The target was large ribosomal subunit protein bL9 from Desulfovibrionaceae, or possibly one domain of it: MQIILRADVDTLGRLGEIITVKAGYGRNFLIPQGLAMLATESNKRVFANERKKLQAQRDHLKAAADTLAAKINAAVVAVEVRVGEGDRLYGSVTSADICAALAKIIGEEVDRKLLLLDAPIKALGKYEVAFKLHPDVTATCVVKVYRQGGSAADLDVAEEAAPEAEAPAEAAPEVAPEAAVE

The starting design was a minibinder of 71 residues: SSNERRFLNYIRKFAKVLEKMAEYGASKEEFKIFLNRVKEALYFFAKRFGLSDKRIDRLFKKFEKELEKLQ

The site lay mainly along a target helix running from Lys52 to Ala74, with Ile105, Ile106 and Glu108 alongside. Small residues such as Ala63, Ala64, Thr67 and Ala70 formed its middle, flanked by charged ones including Asp59, Asp66 and Lys71. The binder met this surface with two helices, the first contributing residues from Tyr10 to Tyr24 and the second from Phe34 to Arg48. All structures and binding outcomes described here came from computational prediction, not from measurement.

The first trial changed the binder's phenylalanine 14 to leucine. The phenylalanine, on the first helix, rested against the target's Asp66, Thr67 and Ala70. The edit was predicted to diminish binding, and the starting design remained the running best. The variant could not be placed reliably, perhaps because leucine lacks the broad ring needed to cover this shallow surface.

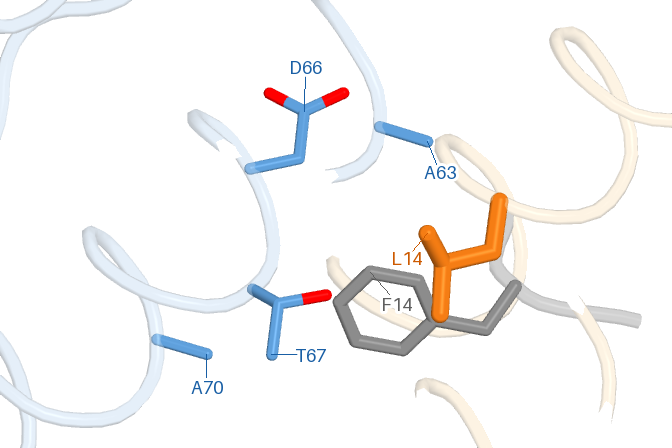
Phenylalanine 14 to leucine near target Ala63, Asp66, Thr67 and Ala70, with the old side chain gray, the new one orange and target residues blue. These views use one predicted model apiece and draw its polar contacts as dashes; the text goes by what most predictions agree on, which may be fewer bonds.

The second trial paired phenylalanine 7 to leucine with arginine 48 to asparagine. Phe7, on the first helix, had no consistent target contact, while Arg48, on the second, touched the target's Ala74. The pair outperformed the start in silico and became the running best. Leu7 still had no regular partner, Asn48 kept the Ala74 contact, and the binder's Phe45 now reached target Ala70. A shorter, neutral residue at 48 may have let the helix settle, but neither edit was tested alone.

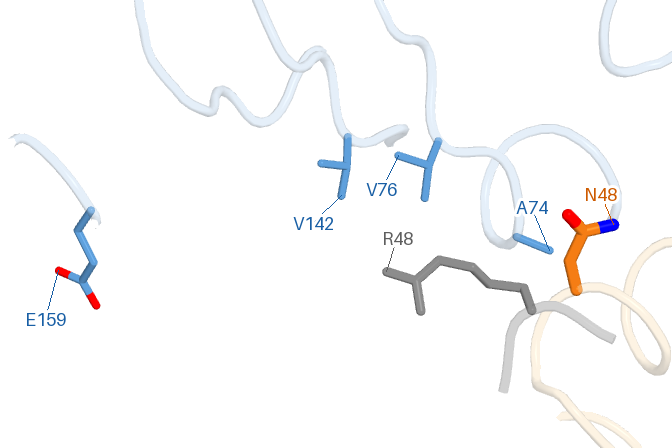
Arginine 48 to asparagine, with target Ala74, Val76 and Val142.

The third trial changed arginine 37 to glutamate on the second helix, where the arginine made a hydrogen bond to target Thr67 and a salt bridge to target Glu108. A large predicted loss followed, and Arg37 was kept. No dependable pose emerged. The charge reversal probably replaced attraction to Glu108 with repulsion.

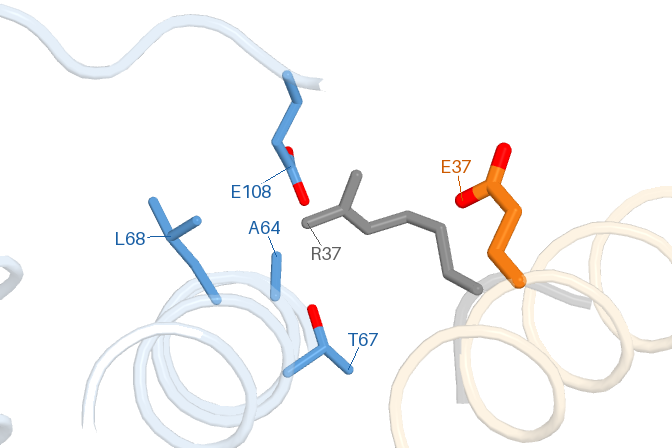
Arginine 37 to glutamate, overlaid on the earlier pose, with target Thr67 and Glu108.

The fourth trial changed lysine 20 to glutamate, removing a salt bridge between the first helix and the target's Asp59. This was predicted to boost binding, and the variant became the running best. The binder shifted, and Glu20 lay against Asp59 despite their shared negative charge. These contacts do not explain the gain, though they suggest that the salt bridge was dispensable.

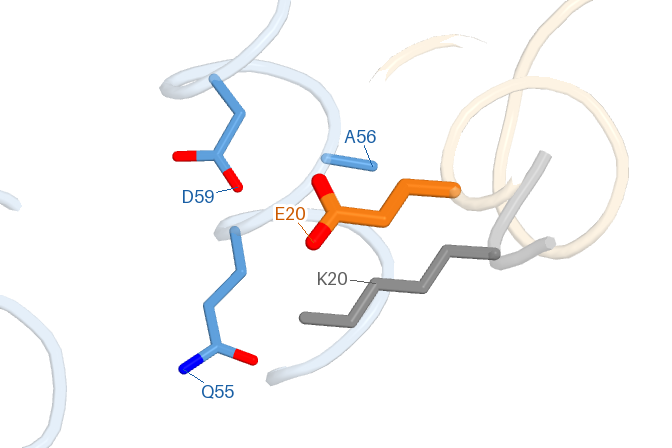
Lysine 20 to glutamate, with target Gln55, Ala56 and Asp59.

In the fifth trial, the edit was phenylalanine 34 to glutamate. This second-helix ring covered the target's His60, Ala63, Ala64 and Thr67. The variant underperformed by a wide margin in silico and was dropped. Its placement was uncertain, plausibly because a carboxylate is costly to bury against alanine methyl groups and cannot replace the ring's nonpolar surface.

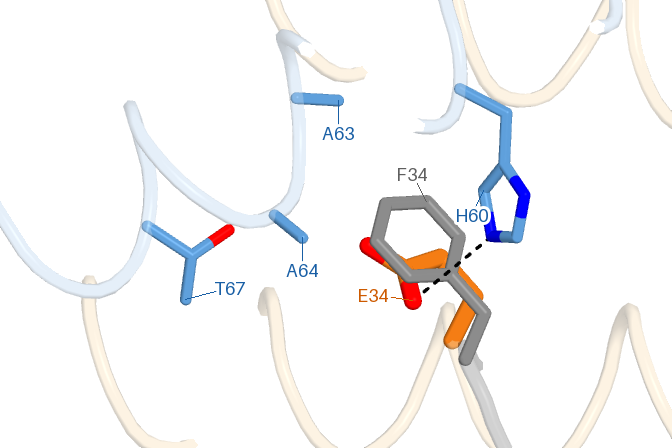
Phenylalanine 34 to glutamate, with target His60, Ala63, Ala64 and Thr67.

The sixth trial changed leucine 51 to tyrosine, at a loop position without stable target contact. Predicted binding was essentially unchanged, so the running best stood. Tyr51 found no lasting partner either. The pose moved, and binder residues Phe14, Ala41 and Asn48 lost touch with target Ala63, Lys71 and Ala74, respectively, at no evident cost.

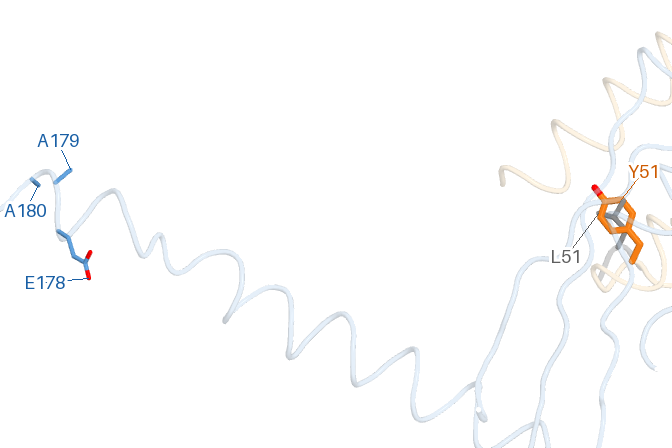
Leucine 51 to tyrosine, with target Glu178, Ala179 and Ala180.

The seventh trial changed phenylalanine 14 to tyrosine. In the running best, this ring lay over the target's Ala63, Asp66 and Thr67. The edit was predicted to diminish binding sharply and was discarded. No pose could be trusted, and the added hydroxyl may have been crowded or buried without a partner. Together with the leucine result, this suggested a need for both phenylalanine's shape and its nonpolar edge.

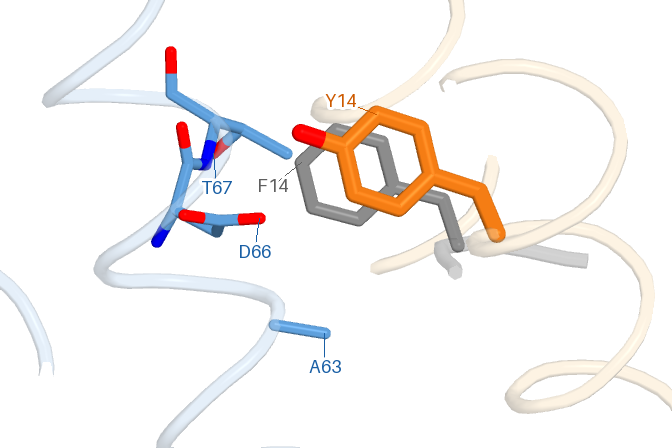
Phenylalanine 14 to tyrosine, with target Ala63, Asp66 and Thr67.

The eighth trial changed alanine 41 to leucine, where the second helix sat against target Thr67 and Lys71. The result was a large predicted loss, and the alanine stayed. The variant had no well-defined position on the target. Where helices approach closely enough for a methyl group to bridge them, a branched side chain would probably push them apart.

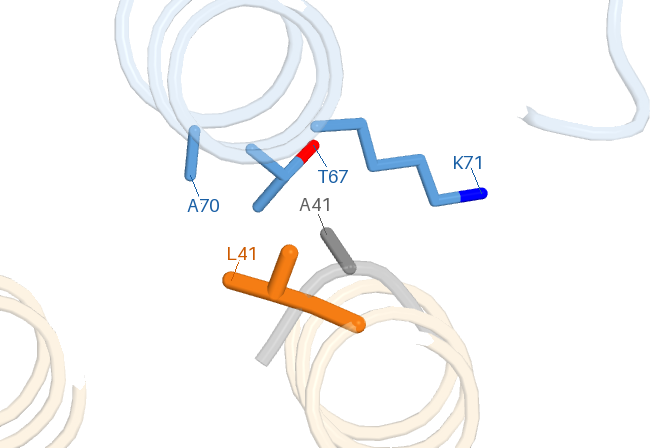
Alanine 41 to leucine, with target Thr67, Ala70 and Lys71.

The ninth trial combined phenylalanine 14 to threonine with phenylalanine 49 to lysine. The former ring touched target Ala63, Asp66 and Thr67, and the latter, at the end of the second helix, touched Ala74. In silico the pair underperformed severely, and it was not retained. No reliable complex was obtained. A small polar residue at 14 would be expected to leave the central surface uncovered, although this trial alone could not separate the edits.

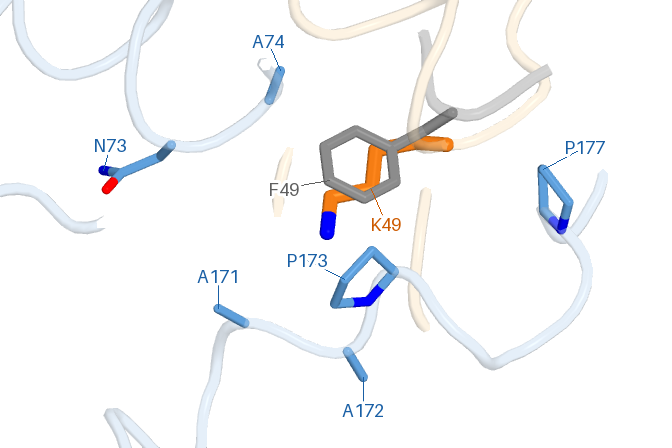
Phenylalanine 49 to lysine, overlaid on the earlier pose, with target Asn73 and Ala74.

The tenth trial joined serine 1 to tyrosine with glutamate 20 to threonine. The terminal serine had no regular contact, whereas Glu20 lay against target Asp59. Together the edits were predicted to diminish binding, and both were set aside. Tyr1 remained unengaged, and Thr20 only grazed target Ala56. In the shifted pose, binder Tyr24 reached target Lys53, and binder Arg37 made a hydrogen bond to the backbone of target Ala64. Threonine's short reach or poorer fit to a helix may have outweighed these additions, but its effect was not isolated.

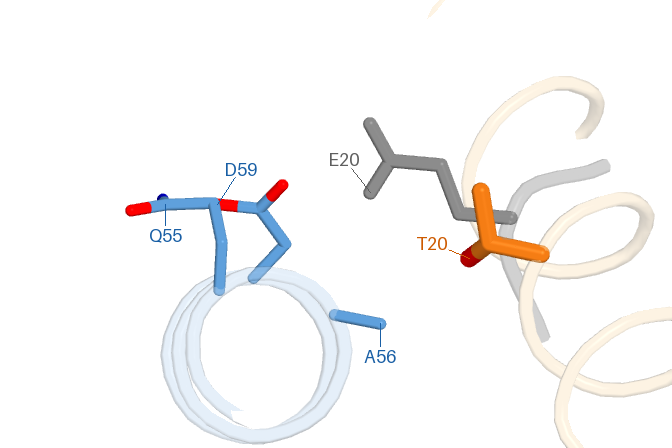
Glutamate 20 to threonine, with target Gln55, Ala56 and Asp59.

The eleventh trial made two edits, tyrosine 24 to lysine and asparagine 48 to lysine. Tyr24 rested on the target's Lys52 and Ala56, and Asn48 on its Ala74. The predicted loss was large, leaving the running best in place. Lys48 still touched Ala74, while Lys24 formed a salt bridge with target Asp59. The binder moved, however, and its Phe14, Val17 and Glu20 lost contact with target Ala63, His60 and Asp59, respectively. The new ion pair may have come at the expense of packing along the first helix, though either edit could have contributed.

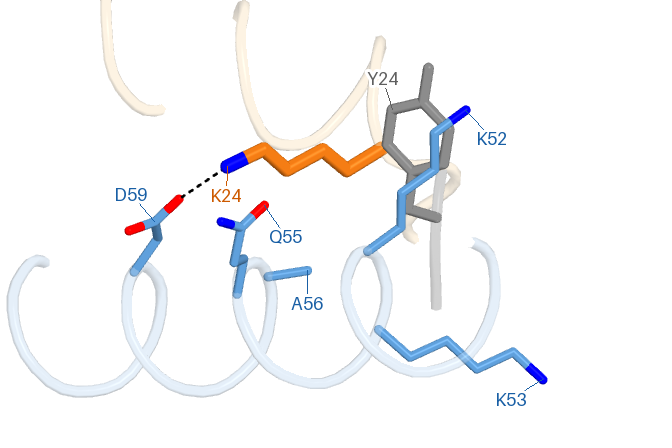
Tyrosine 24 to lysine, with target Lys52, Ala56 and Asp59.

The twelfth trial coupled glutamate 40 to lysine with glycine 50 to isoleucine. Glu40, on the second helix, lay against target Lys71 in a salt bridge and was also near target Glu108. Gly50, in the following loop, had no steady partner. This variant greatly underperformed in silico and was abandoned. With no credible pose, the cause stayed open: Lys40 could have repelled Lys71, or isoleucine could have strained a turn suited to glycine.

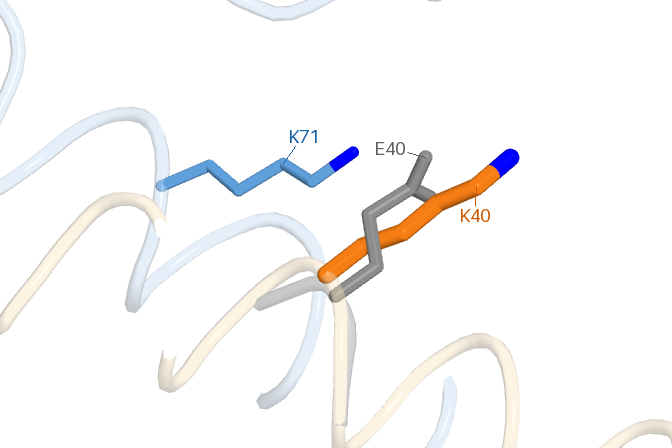
Glutamate 40 to lysine, overlaid on the earlier pose, with target Lys71.

The thirteenth trial changed phenylalanine 49 to histidine, at the binder's contact with target Ala74. The prediction was about level with the running best, which was kept. His49 maintained the contact in a shifted pose, suggesting that this peripheral position tolerated a more polar side chain.

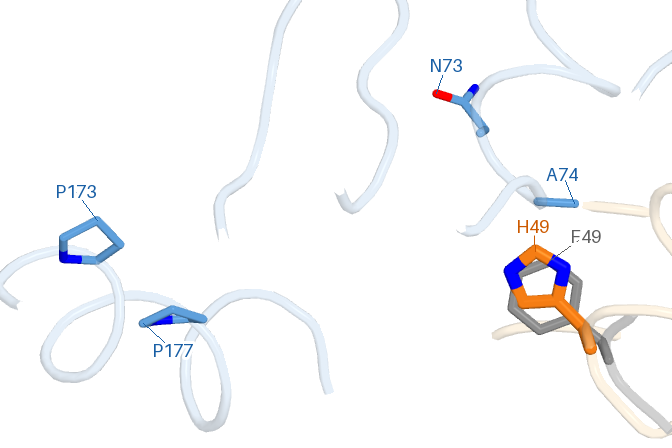
Phenylalanine 49 to histidine, with target Asn73 and Ala74.

The fourteenth trial changed asparagine 3 to glutamine, early in the first helix and without persistent target contact. It made no appreciable difference in silico and was not carried forward. Although the pose shifted, Gln3 gained no partner, as might be expected of a conservative edit outside the interface.

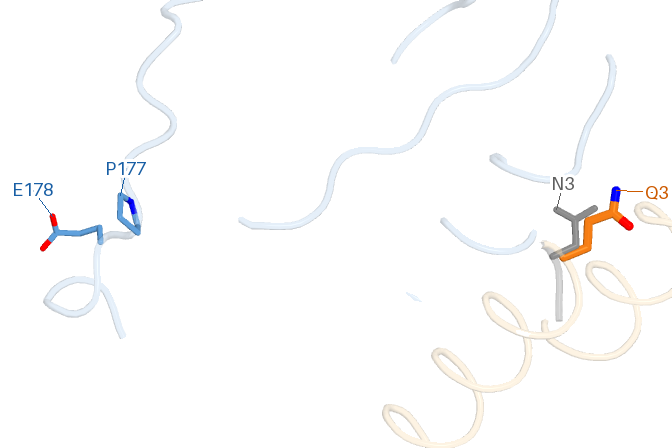
Asparagine 3 to glutamine, with target Pro177 and Glu178.

The fifteenth trial changed phenylalanine 49 to lysine on its own, again replacing the ring beside target Ala74. It yielded a predicted gain and became the running best. Lys49 still touched Ala74, while the pose shifted and binder Phe45 lost its contact with target Ala70. Lysine may suit this edge by offering a hydrocarbon stem to the alanine and its charge to water, but the contacts alone do not account for the gain. The result also pointed to threonine 14 as the likely cause of the ninth trial's loss.

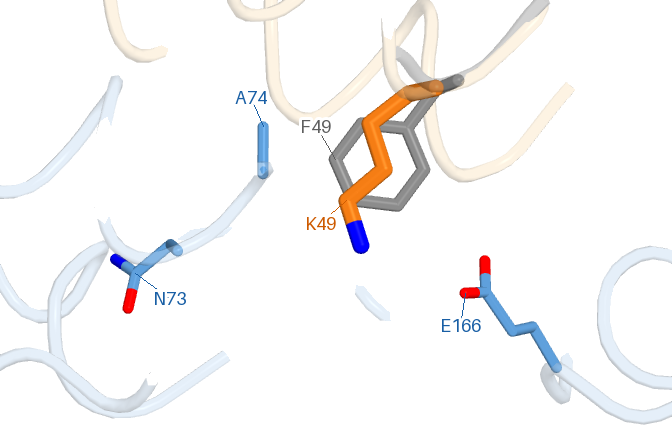
Phenylalanine 49 to lysine, with the old binder overlaid on the new pose, near target Asn73, Ala74 and Glu166.

This variant was the best overall. It carried phenylalanine 7 to leucine, lysine 20 to glutamate, arginine 48 to asparagine and phenylalanine 49 to lysine, and it far outperformed the start in silico, with a confidently predicted interface. Its sequence was: SSNERRLLNYIRKFAKVLEEMAEYGASKEEFKIFLNRVKEALYFFAKNKGLSDKRIDRLFKKFEKELEKLQ

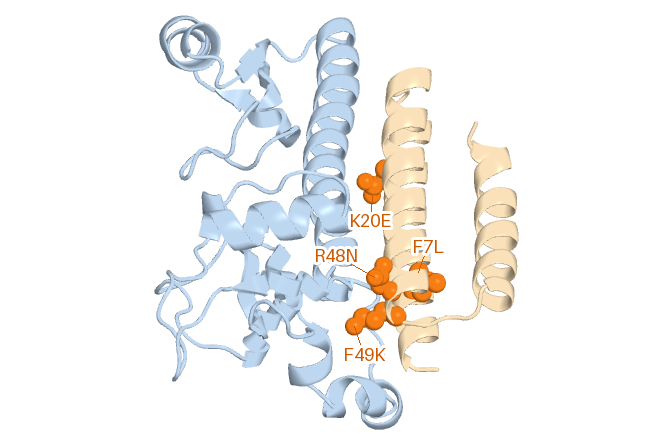
The final complex, with the target pale blue, the binder pale orange and side chains that differ from the start as orange spheres.

Taken together, the predictions favored a binder that covered the target's surface around Ala63, Ala64 and Thr67 with phenylalanines at 14 and 34, kept a small residue at 41, and offered Arg37 to target Thr67 and Glu108. They also supported keeping binder Tyr24 near target Lys52 and binder Glu40 opposite target Lys71, although these were altered only in paired edits. Binder Tyr10, Val17, Phe44 and Phe45 added to the modelled interface, with Phe44 reaching target Ile105 and Ile106, but went untested.

The predicted gains came at the margins, from glutamate at 20, lysine at 49 and the pairing of Leu7 with Asn48, while single edits at the noncontacting positions 3 and 51 changed little. The predictions disfavored leucine, tyrosine and probably threonine at 14, negative charge at 34 or 37, and added bulk at 41. A salt bridge to target Asp59 was not in itself a sign of better predicted binding.